Researcher: How does the starting minibinder sit on its target, a SigE family RNA polymerase sigma factor from Actinomadura?

Target: MDPNPDDGFSTYVRQVRPELRRRAFLLCGDWFEADDLTQQTLVKVFLQWPRLDNREKLTGFTRTVMVRTYISERRAARWTREILADRDPEPATCDQGYCDHQPLLSALDRLAHRQRAAIVLRFWDQLSVREIADVLGCAPTTVRSQTSRALATLRSLLRRDSSSRGGGSQGLVRQ

Starting design: SSRIQRLAERVAELAMRYGKNSLFEGSLVVIVSIDDDEEAERLFRAILRLYRRGLRRRRRRRRRRRRRRRRR

The predicted pose of the binder on its target:
């Protein structure tokens, strides 16, 4: 077999893979799941590669494939986990030692999958409400409600952390 | 307002230094501190404008450095 002809896909993958992996991590919260989602996304983009004729739309297409794959698989994976849940649930408390690295990442894990996708698309990908609606395949009013609910959840969780974090020199006067 | 502008400048500056991860985290942290959705939207748009401006300035500096290295 001759060396693979370069029709642009391999170059594209090398250029975008770090950003794709990071988006997948923000969606999944776990690097193993993120790498799996990234791989699935790239396979789907590869299968469509001969039909993709606009490089400006290529970034948007890949993003849409990733986000829609994430949502679709989370429905299936949630069902599978409920049926095959013979593993111990992970403790959700910080009292049992090192449970997570950042309060924001922990808060994202509390969002519904569509809400998390909306947050990532809004704040990581910097998309407008209409653009997010196109990615998620829903009405702009649904995006607004998903984003509003997600932000309310994050406010509750991060406000609680801010209160506990403010105890040091800011909250005390030396005697 | 002046407070909104200063917050946007801080978030954008960190994002220029540390990349999109800092933009994501920094924007969300400050956005969730604001209860008014319209004010939060104005803050986020200000952050994006400053961040994108910083990216354009970085591209100009890279072009100047490449030109100087070719001269030598």
């Amino acid at each position: 077999m001759d060396p693979n002809p370069d029709d642009g896909f391999s170059t594209y993958v090398r250029q975008v893979r770090p950003e794709l992996r990071r988006r997948a991590f923000l969606l999944c919260g776990d690097w193993f799941e993120a790498d799996d989602l990234t791989q699935q996304t790239l396979v789907k983009v590869f299968l469509q590669w001969p039909r993709l004729d606009n490089r400006e739309k290529l970034t948007g297409f890949t993003r849409t494939v990733m986000v829609r794959t994430y949502i679709s698989e989370r429905r299936a994976a949630r069902w599978t986990r409920e049926i095959l849940a013979d593993r111990d649930p992970e403790p959700a408390t910080c009292d049992q030692g090192y449970c997570d690295h950042q309060p924001l990442l922990s808060a994202l894990d509390r969002l519904a999958h569509r809400q998390r996708a909306a947050i990532v698309l809004r704040f990581w990908d910097q998309l407008s409400v209409r653009e997010i609606a196109d990615v998620l395949g829903c009405a702009p009013t649904t995006v607004r409600s998903q984003t509003s609910r997600a932000l309310a959840t994050l406010r509750s969780l991060l406000r609680r952390d801010s209160s506990s974090r403010g105890g040091g020199s800011q909250g005390l006067v030396r005697q | 307002s002046s407070r909104i502008q200063r917050l946007a400048e801080r978030v954008a500056e960190l994002a220029m230094r540390y990349g999109k991860n800092s933009l994501f985290e920094g924007s969300l942290v400050v956005i969730v501190s604001i209860d008014d959705d319209e004010e939060a939207e104005r803050l986020f748009r200000a952050i994006l404008r400053l961040y994108r401006r910083g990216l354009r300035r970085r591209r100009r500096r890279r072009r100047r450095r490449r030109r100087r290295r070719r001269r030598r």

Modeller: It binds mainly through its second and third helices, in structures that, like every outcome here, come from prediction and not from experiment. On helix 2, binder F24 nestles among target L26, L104, L108, I119, V120, F123 and W124, with binder L28, I31 and V32 extending the nonpolar contact. Binder K20, D37 and E41 form salt bridges with target E19, R155 and R122, respectively.

Researcher: With that as the current lead, what do the binder replacements K20→E and E41→A do?

Modeller: Predicted affinity falls sharply, and the mutant has no reliable placement. Glutamate on helix 2 would face target E19 with a like charge, while alanine on helix 3 cannot pair with target R122. Either could be responsible.

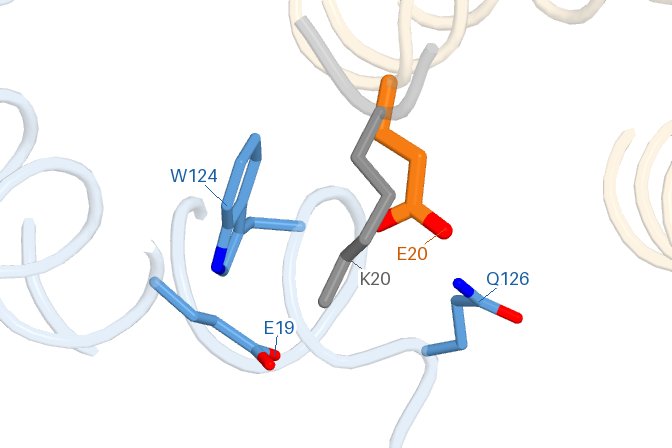
K20→E laid onto the earlier pose near target E19 and W124, with the old side chain gray, the new one orange and target residues blue. Dashes in these pictures mark polar contacts in a single prediction; the text goes by what most predictions agree on, which may be fewer bonds.

Researcher: And K20→I with E41→D?

Modeller: That pair is strongly disfavored by the calculation. Aspartate still pairs with target R122, and isoleucine still touches target W124, but the bridge to target E19 is gone. That loss is a plausible cause, though the shorter acid may also matter.

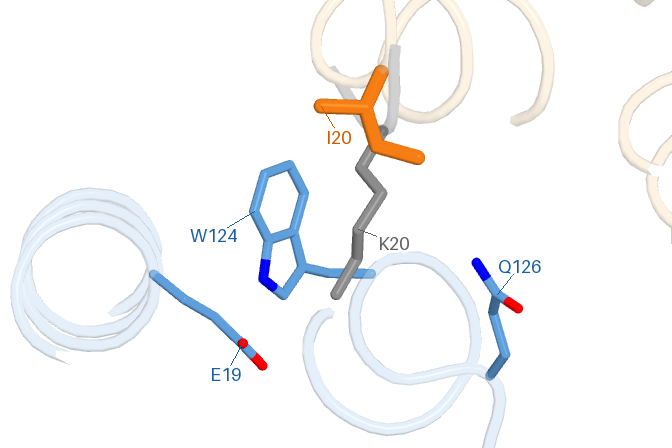
K20→I beside target E19, W124 and Q126.

Researcher: What about L23→S and L28→M on helix 2?

Modeller: The mutant is far inferior by the score. The leucines lie against target Q126 and target L104, I119 and F123, respectively. Small, polar serine and flexible methionine may fit less well, but the new pose is too uncertain to tell.

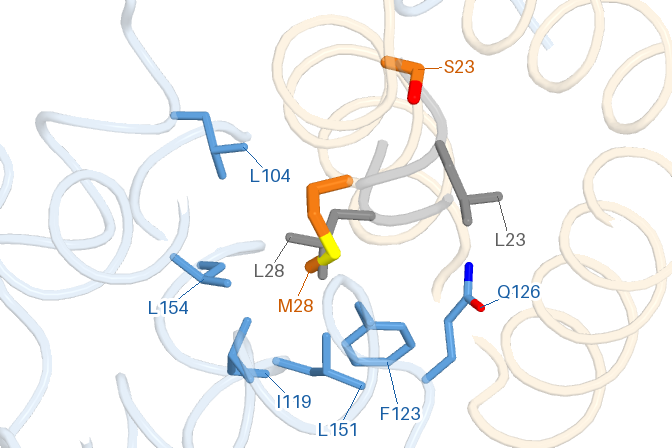
L23→S and L28→M with target Q126, L104, I119 and F123.

Researcher: How does F24→H with E41→V fare?

Modeller: It is computed to be very unfavorable, with no dependable pose. Histidine brings polarity into the target's hydrophobic pocket, and valine removes the charge facing target R122. Their effects cannot be separated.

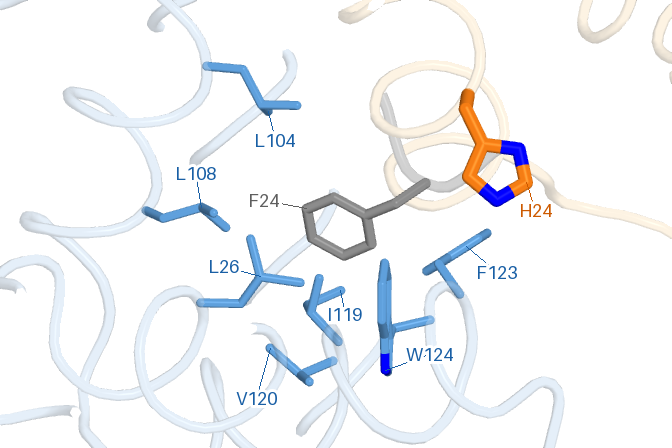
F24→H laid onto the earlier pose among target L26, L108, F123 and W124.

Researcher: What happens with K20→W and L48→Y?

Modeller: Predicted affinity drops steeply, and the docking becomes uncertain. Tryptophan cannot form a salt bridge with target E19, and tyrosine may crowd target Q126, where the helix 3 leucine rests.

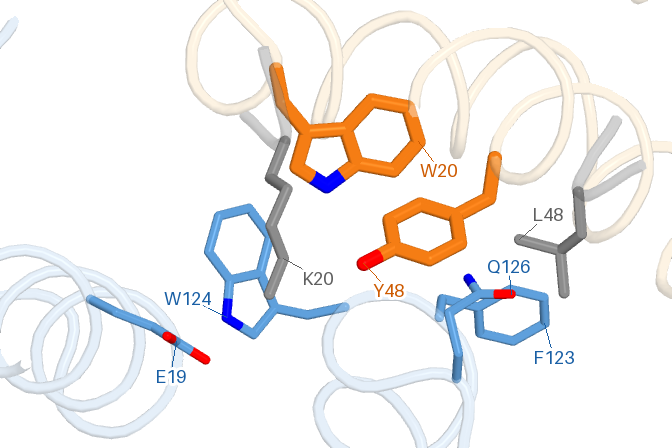
K20→W and L48→Y near target E19, W124 and Q126.

Researcher: And L23→V with L48→H?

Modeller: The calculation heavily disfavors them. Both leucines touch target Q126, and a shorter valine and a polar histidine might cover it poorly. Without a trustworthy pose, that remains an inference.

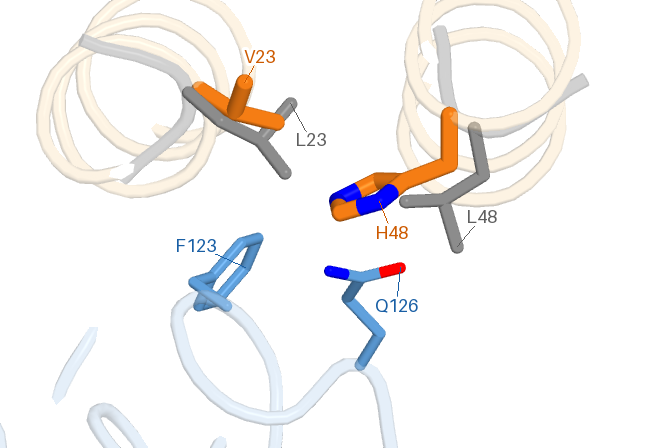
L23→V and L48→H laid onto the earlier pose near target F123 and Q126.

Researcher: What of V29→E and V32→L on helix 2?

Modeller: This mutant is superior by the score and becomes the current lead, carrying both replacements forward. Glutamate grazes target L104, whereas valine had no lasting contact. Leucine trades target L158 for L151, keeping L154, R155 and the backbone hydrogen bond to R155. Its reach may suit that nonpolar patch, but neither replacement can be credited alone.

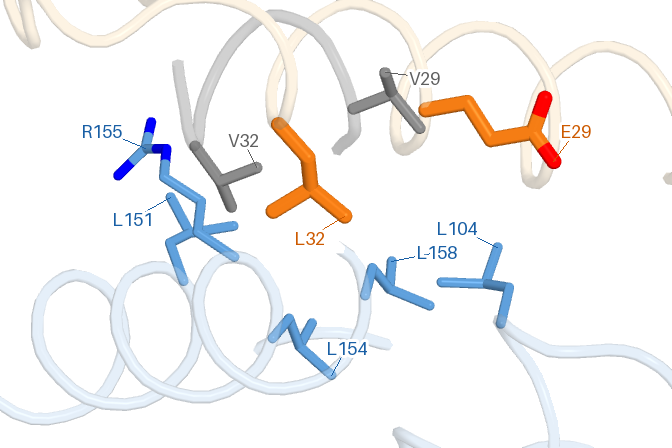
V29→E and V32→L with target L104, L151, L154 and R155.

Researcher: Does R42→E change anything?

Modeller: It is computed to be about neutral, so the lead stays. Neither side chain holds a contact with the target from this helix 3 position, which probably explains why reversing the charge is tolerated.

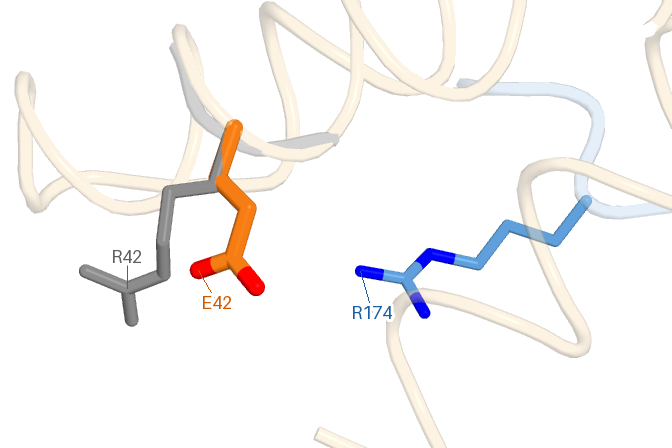
R42→E with target R174.

Researcher: And E38→W, on the same helix?

Modeller: Predicted affinity is essentially unchanged. Like the glutamate, the large ring finds no steady partner on the target, so it is not kept.

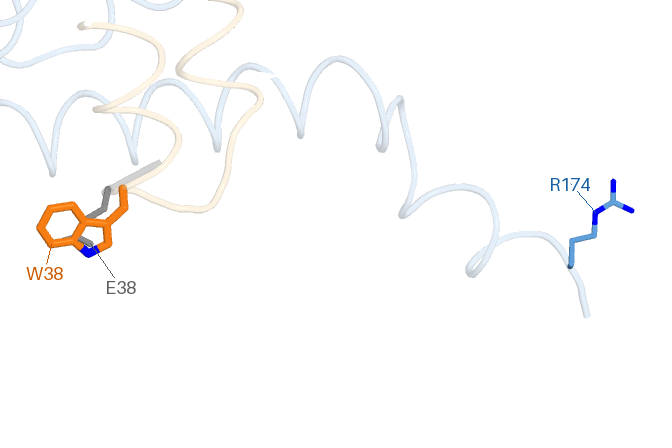
E38→W with target R174.

Researcher: What does L32→A do?

Modeller: The mutant is level with the current lead by the score, and leucine stays. Alanine touches only target R155, giving up L151 and L154. Binder I31 picks up target L151 but loses its backbone bond to R155; binder D37 gains a hydrogen bond to target S148, and binder N21 loses packing against target R22. These shifts may offset one another, and bulk at position 32 appears dispensable.

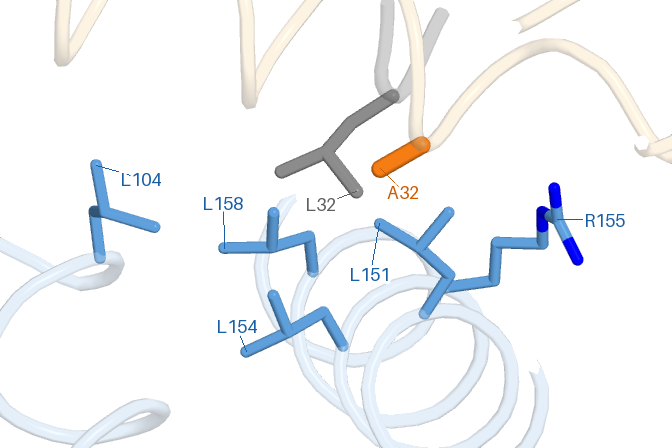
L32→A near target L151, L154 and R155.

Researcher: How about D35→E, in the loop between these helices?

Modeller: The calculation shows no real preference, and aspartate stays. It has no steady contact in the current lead, while the longer glutamate just brushes target R155. Binder I31 also gains target L151, to little apparent effect.

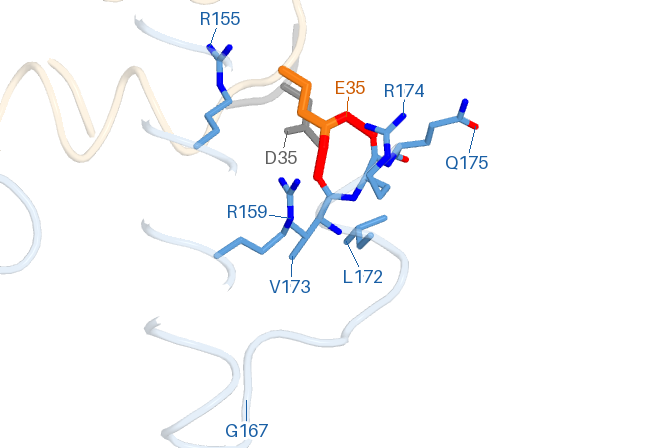
D35→E with target R155 and R159.

Researcher: And L28→F?

Modeller: Predicted affinity falls a long way. The ring keeps leucine's contacts with target L104, I119 and F123 and adds L154, while binder N21 loses its hydrogen bond to target R22. The extra bulk may shift helix 2, though the contacts do not fully explain so large a drop.

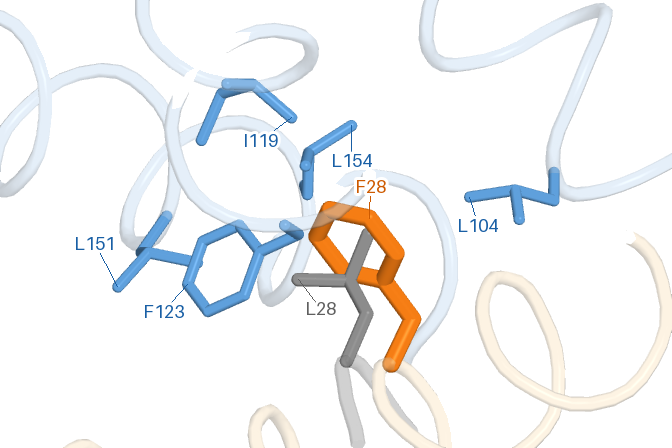
L28→F among target L104, I119, F123 and L154.

Researcher: What about R42→M?

Modeller: It ties with the current lead by the score and is not carried forward. Methionine makes no lasting target contact either, so this position seems indifferent to charge.

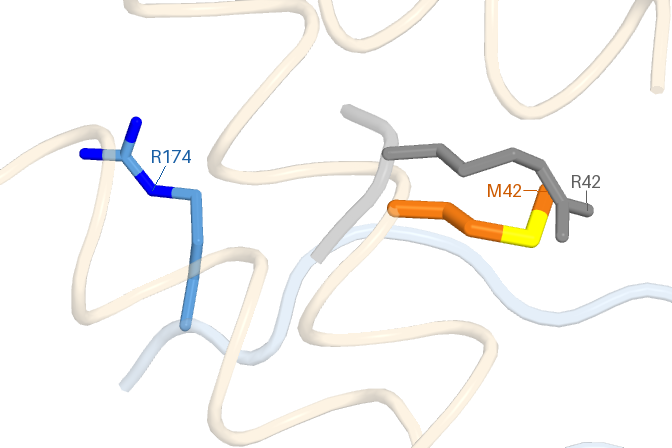
R42→M with target R174.

Researcher: How do N21→W and D36→I fare together?

Modeller: They are computed to be unfavorable. On helix 2, tryptophan keeps target W124 and reaches L26, Y98 and L105, but gives up asparagine's hydrogen bond and packing with target R22. Loop position 36 stays clear of the target either way. The lost polar contact may matter, or isoleucine may suit the loop poorly.

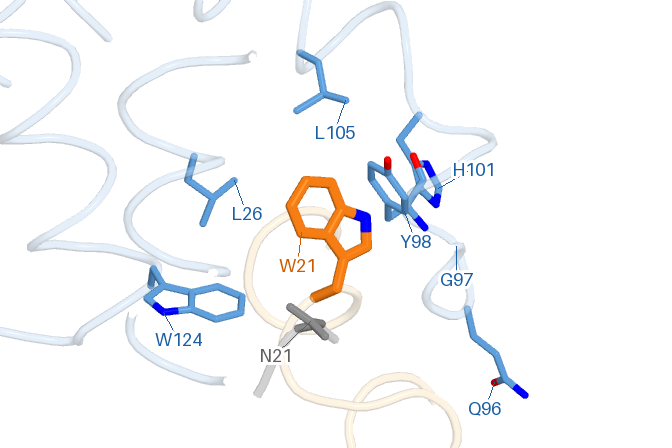
N21→W near target L26, Y98, L105 and W124.

Researcher: And E41→L with L48→E?

Modeller: This mutant is strongly disfavored by the calculation and lacks a credible pose. Leucine cannot bridge to target R122, and glutamate puts a charge where a nonpolar side chain meets target Q126. Either change could disturb how helix 3 sits.

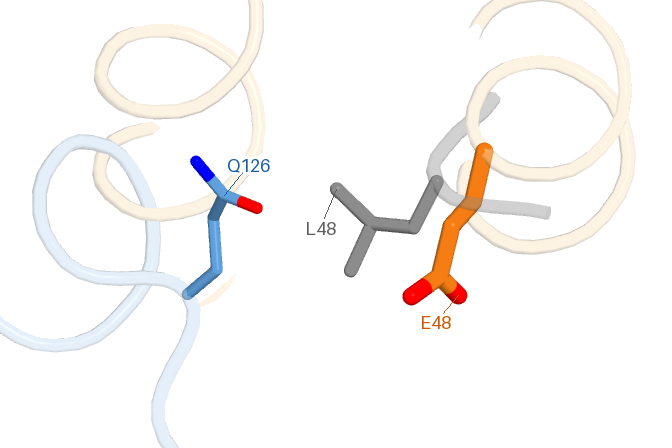
L48→E laid onto the earlier pose beside target Q126.

Researcher: What does F24→W do?

Modeller: Predicted affinity rises, making this the current lead. In the preceding lead, phenylalanine touches target L26, L108, F123 and W124. Tryptophan keeps those and regains L104, I119 and V120, suggesting that the larger ring fills the pocket better. Binder I31 gains target L151 and binder D37 bonds to target S148, while binder N21 and E25 lose packing against target R22 and L104, respectively.

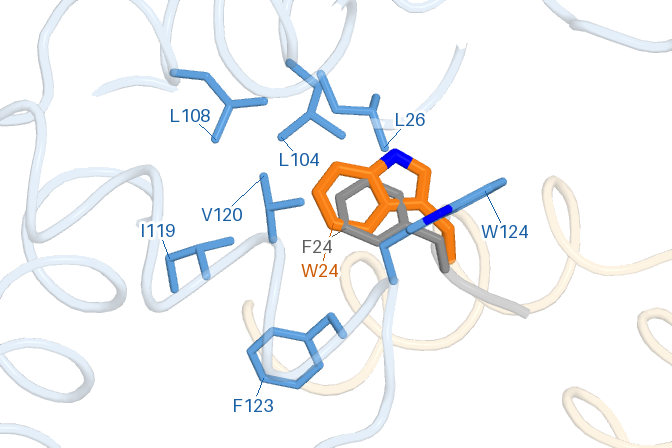
F24→W among target L26, L104, L108, I119, V120, F123 and W124.

Researcher: And F44→Y on helix 3?

Modeller: It is far inferior by the score, with no convincing pose. Phenylalanine lies against target R122 and F123. Tyrosine adds only a hydroxyl, which may lack room or a hydrogen-bonding partner there.

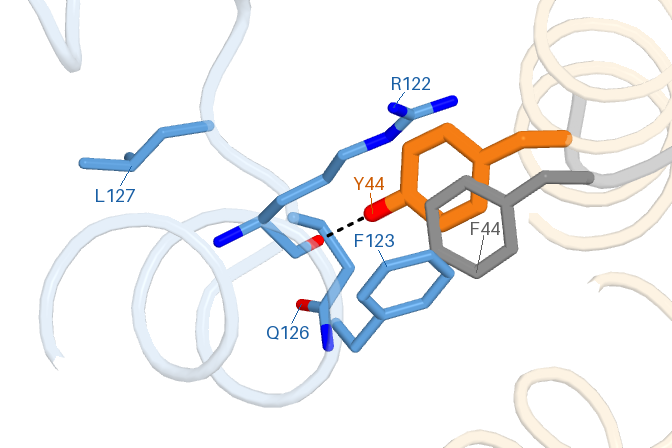
F44→Y beside target R122 and F123.

Researcher: Which design comes out best overall?

Modeller: The one carrying F24→W, V29→E and V32→L. It is far superior to the start by the score, and its interface is predicted with confidence.

Final design: SSRIQRLAERVAELAMRYGKNSLWEGSLEVILSIDDDEEAERLFRAILRLYRRGLRRRRRRRRRRRRRRRRR

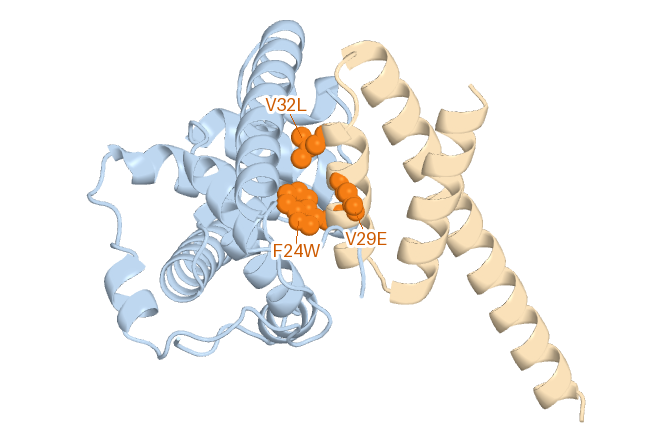
The final complex, with the target pale blue, the binder pale orange and side chains that differ from the start as orange spheres.

Researcher: So what does this target want from a binder?

Modeller: The predictions favor a large aromatic at binder position 24, tryptophan over phenylalanine, in the pocket lined by target L26, L108, F123 and W124. Around target F123 they favor leucine at 28 and phenylalanine at 44, and strongly disfavor phenylalanine and tyrosine, respectively, at those sites. Binder I31 and L32 cover the patch around target L151, although alanine serves about as well at 32.

At the edges, they favor keeping binder K20 opposite target E19, E41 opposite target R122, L23 and L48 against target Q126, and a small polar residue at 21. That evidence comes only from paired replacements, as does the support for E29. Binder positions 35, 38 and 42 tolerate the changes tried. The calculations suggest avoiding broken salt bridges, polar groups on the nonpolar face, and bulk added merely to touch more of the target.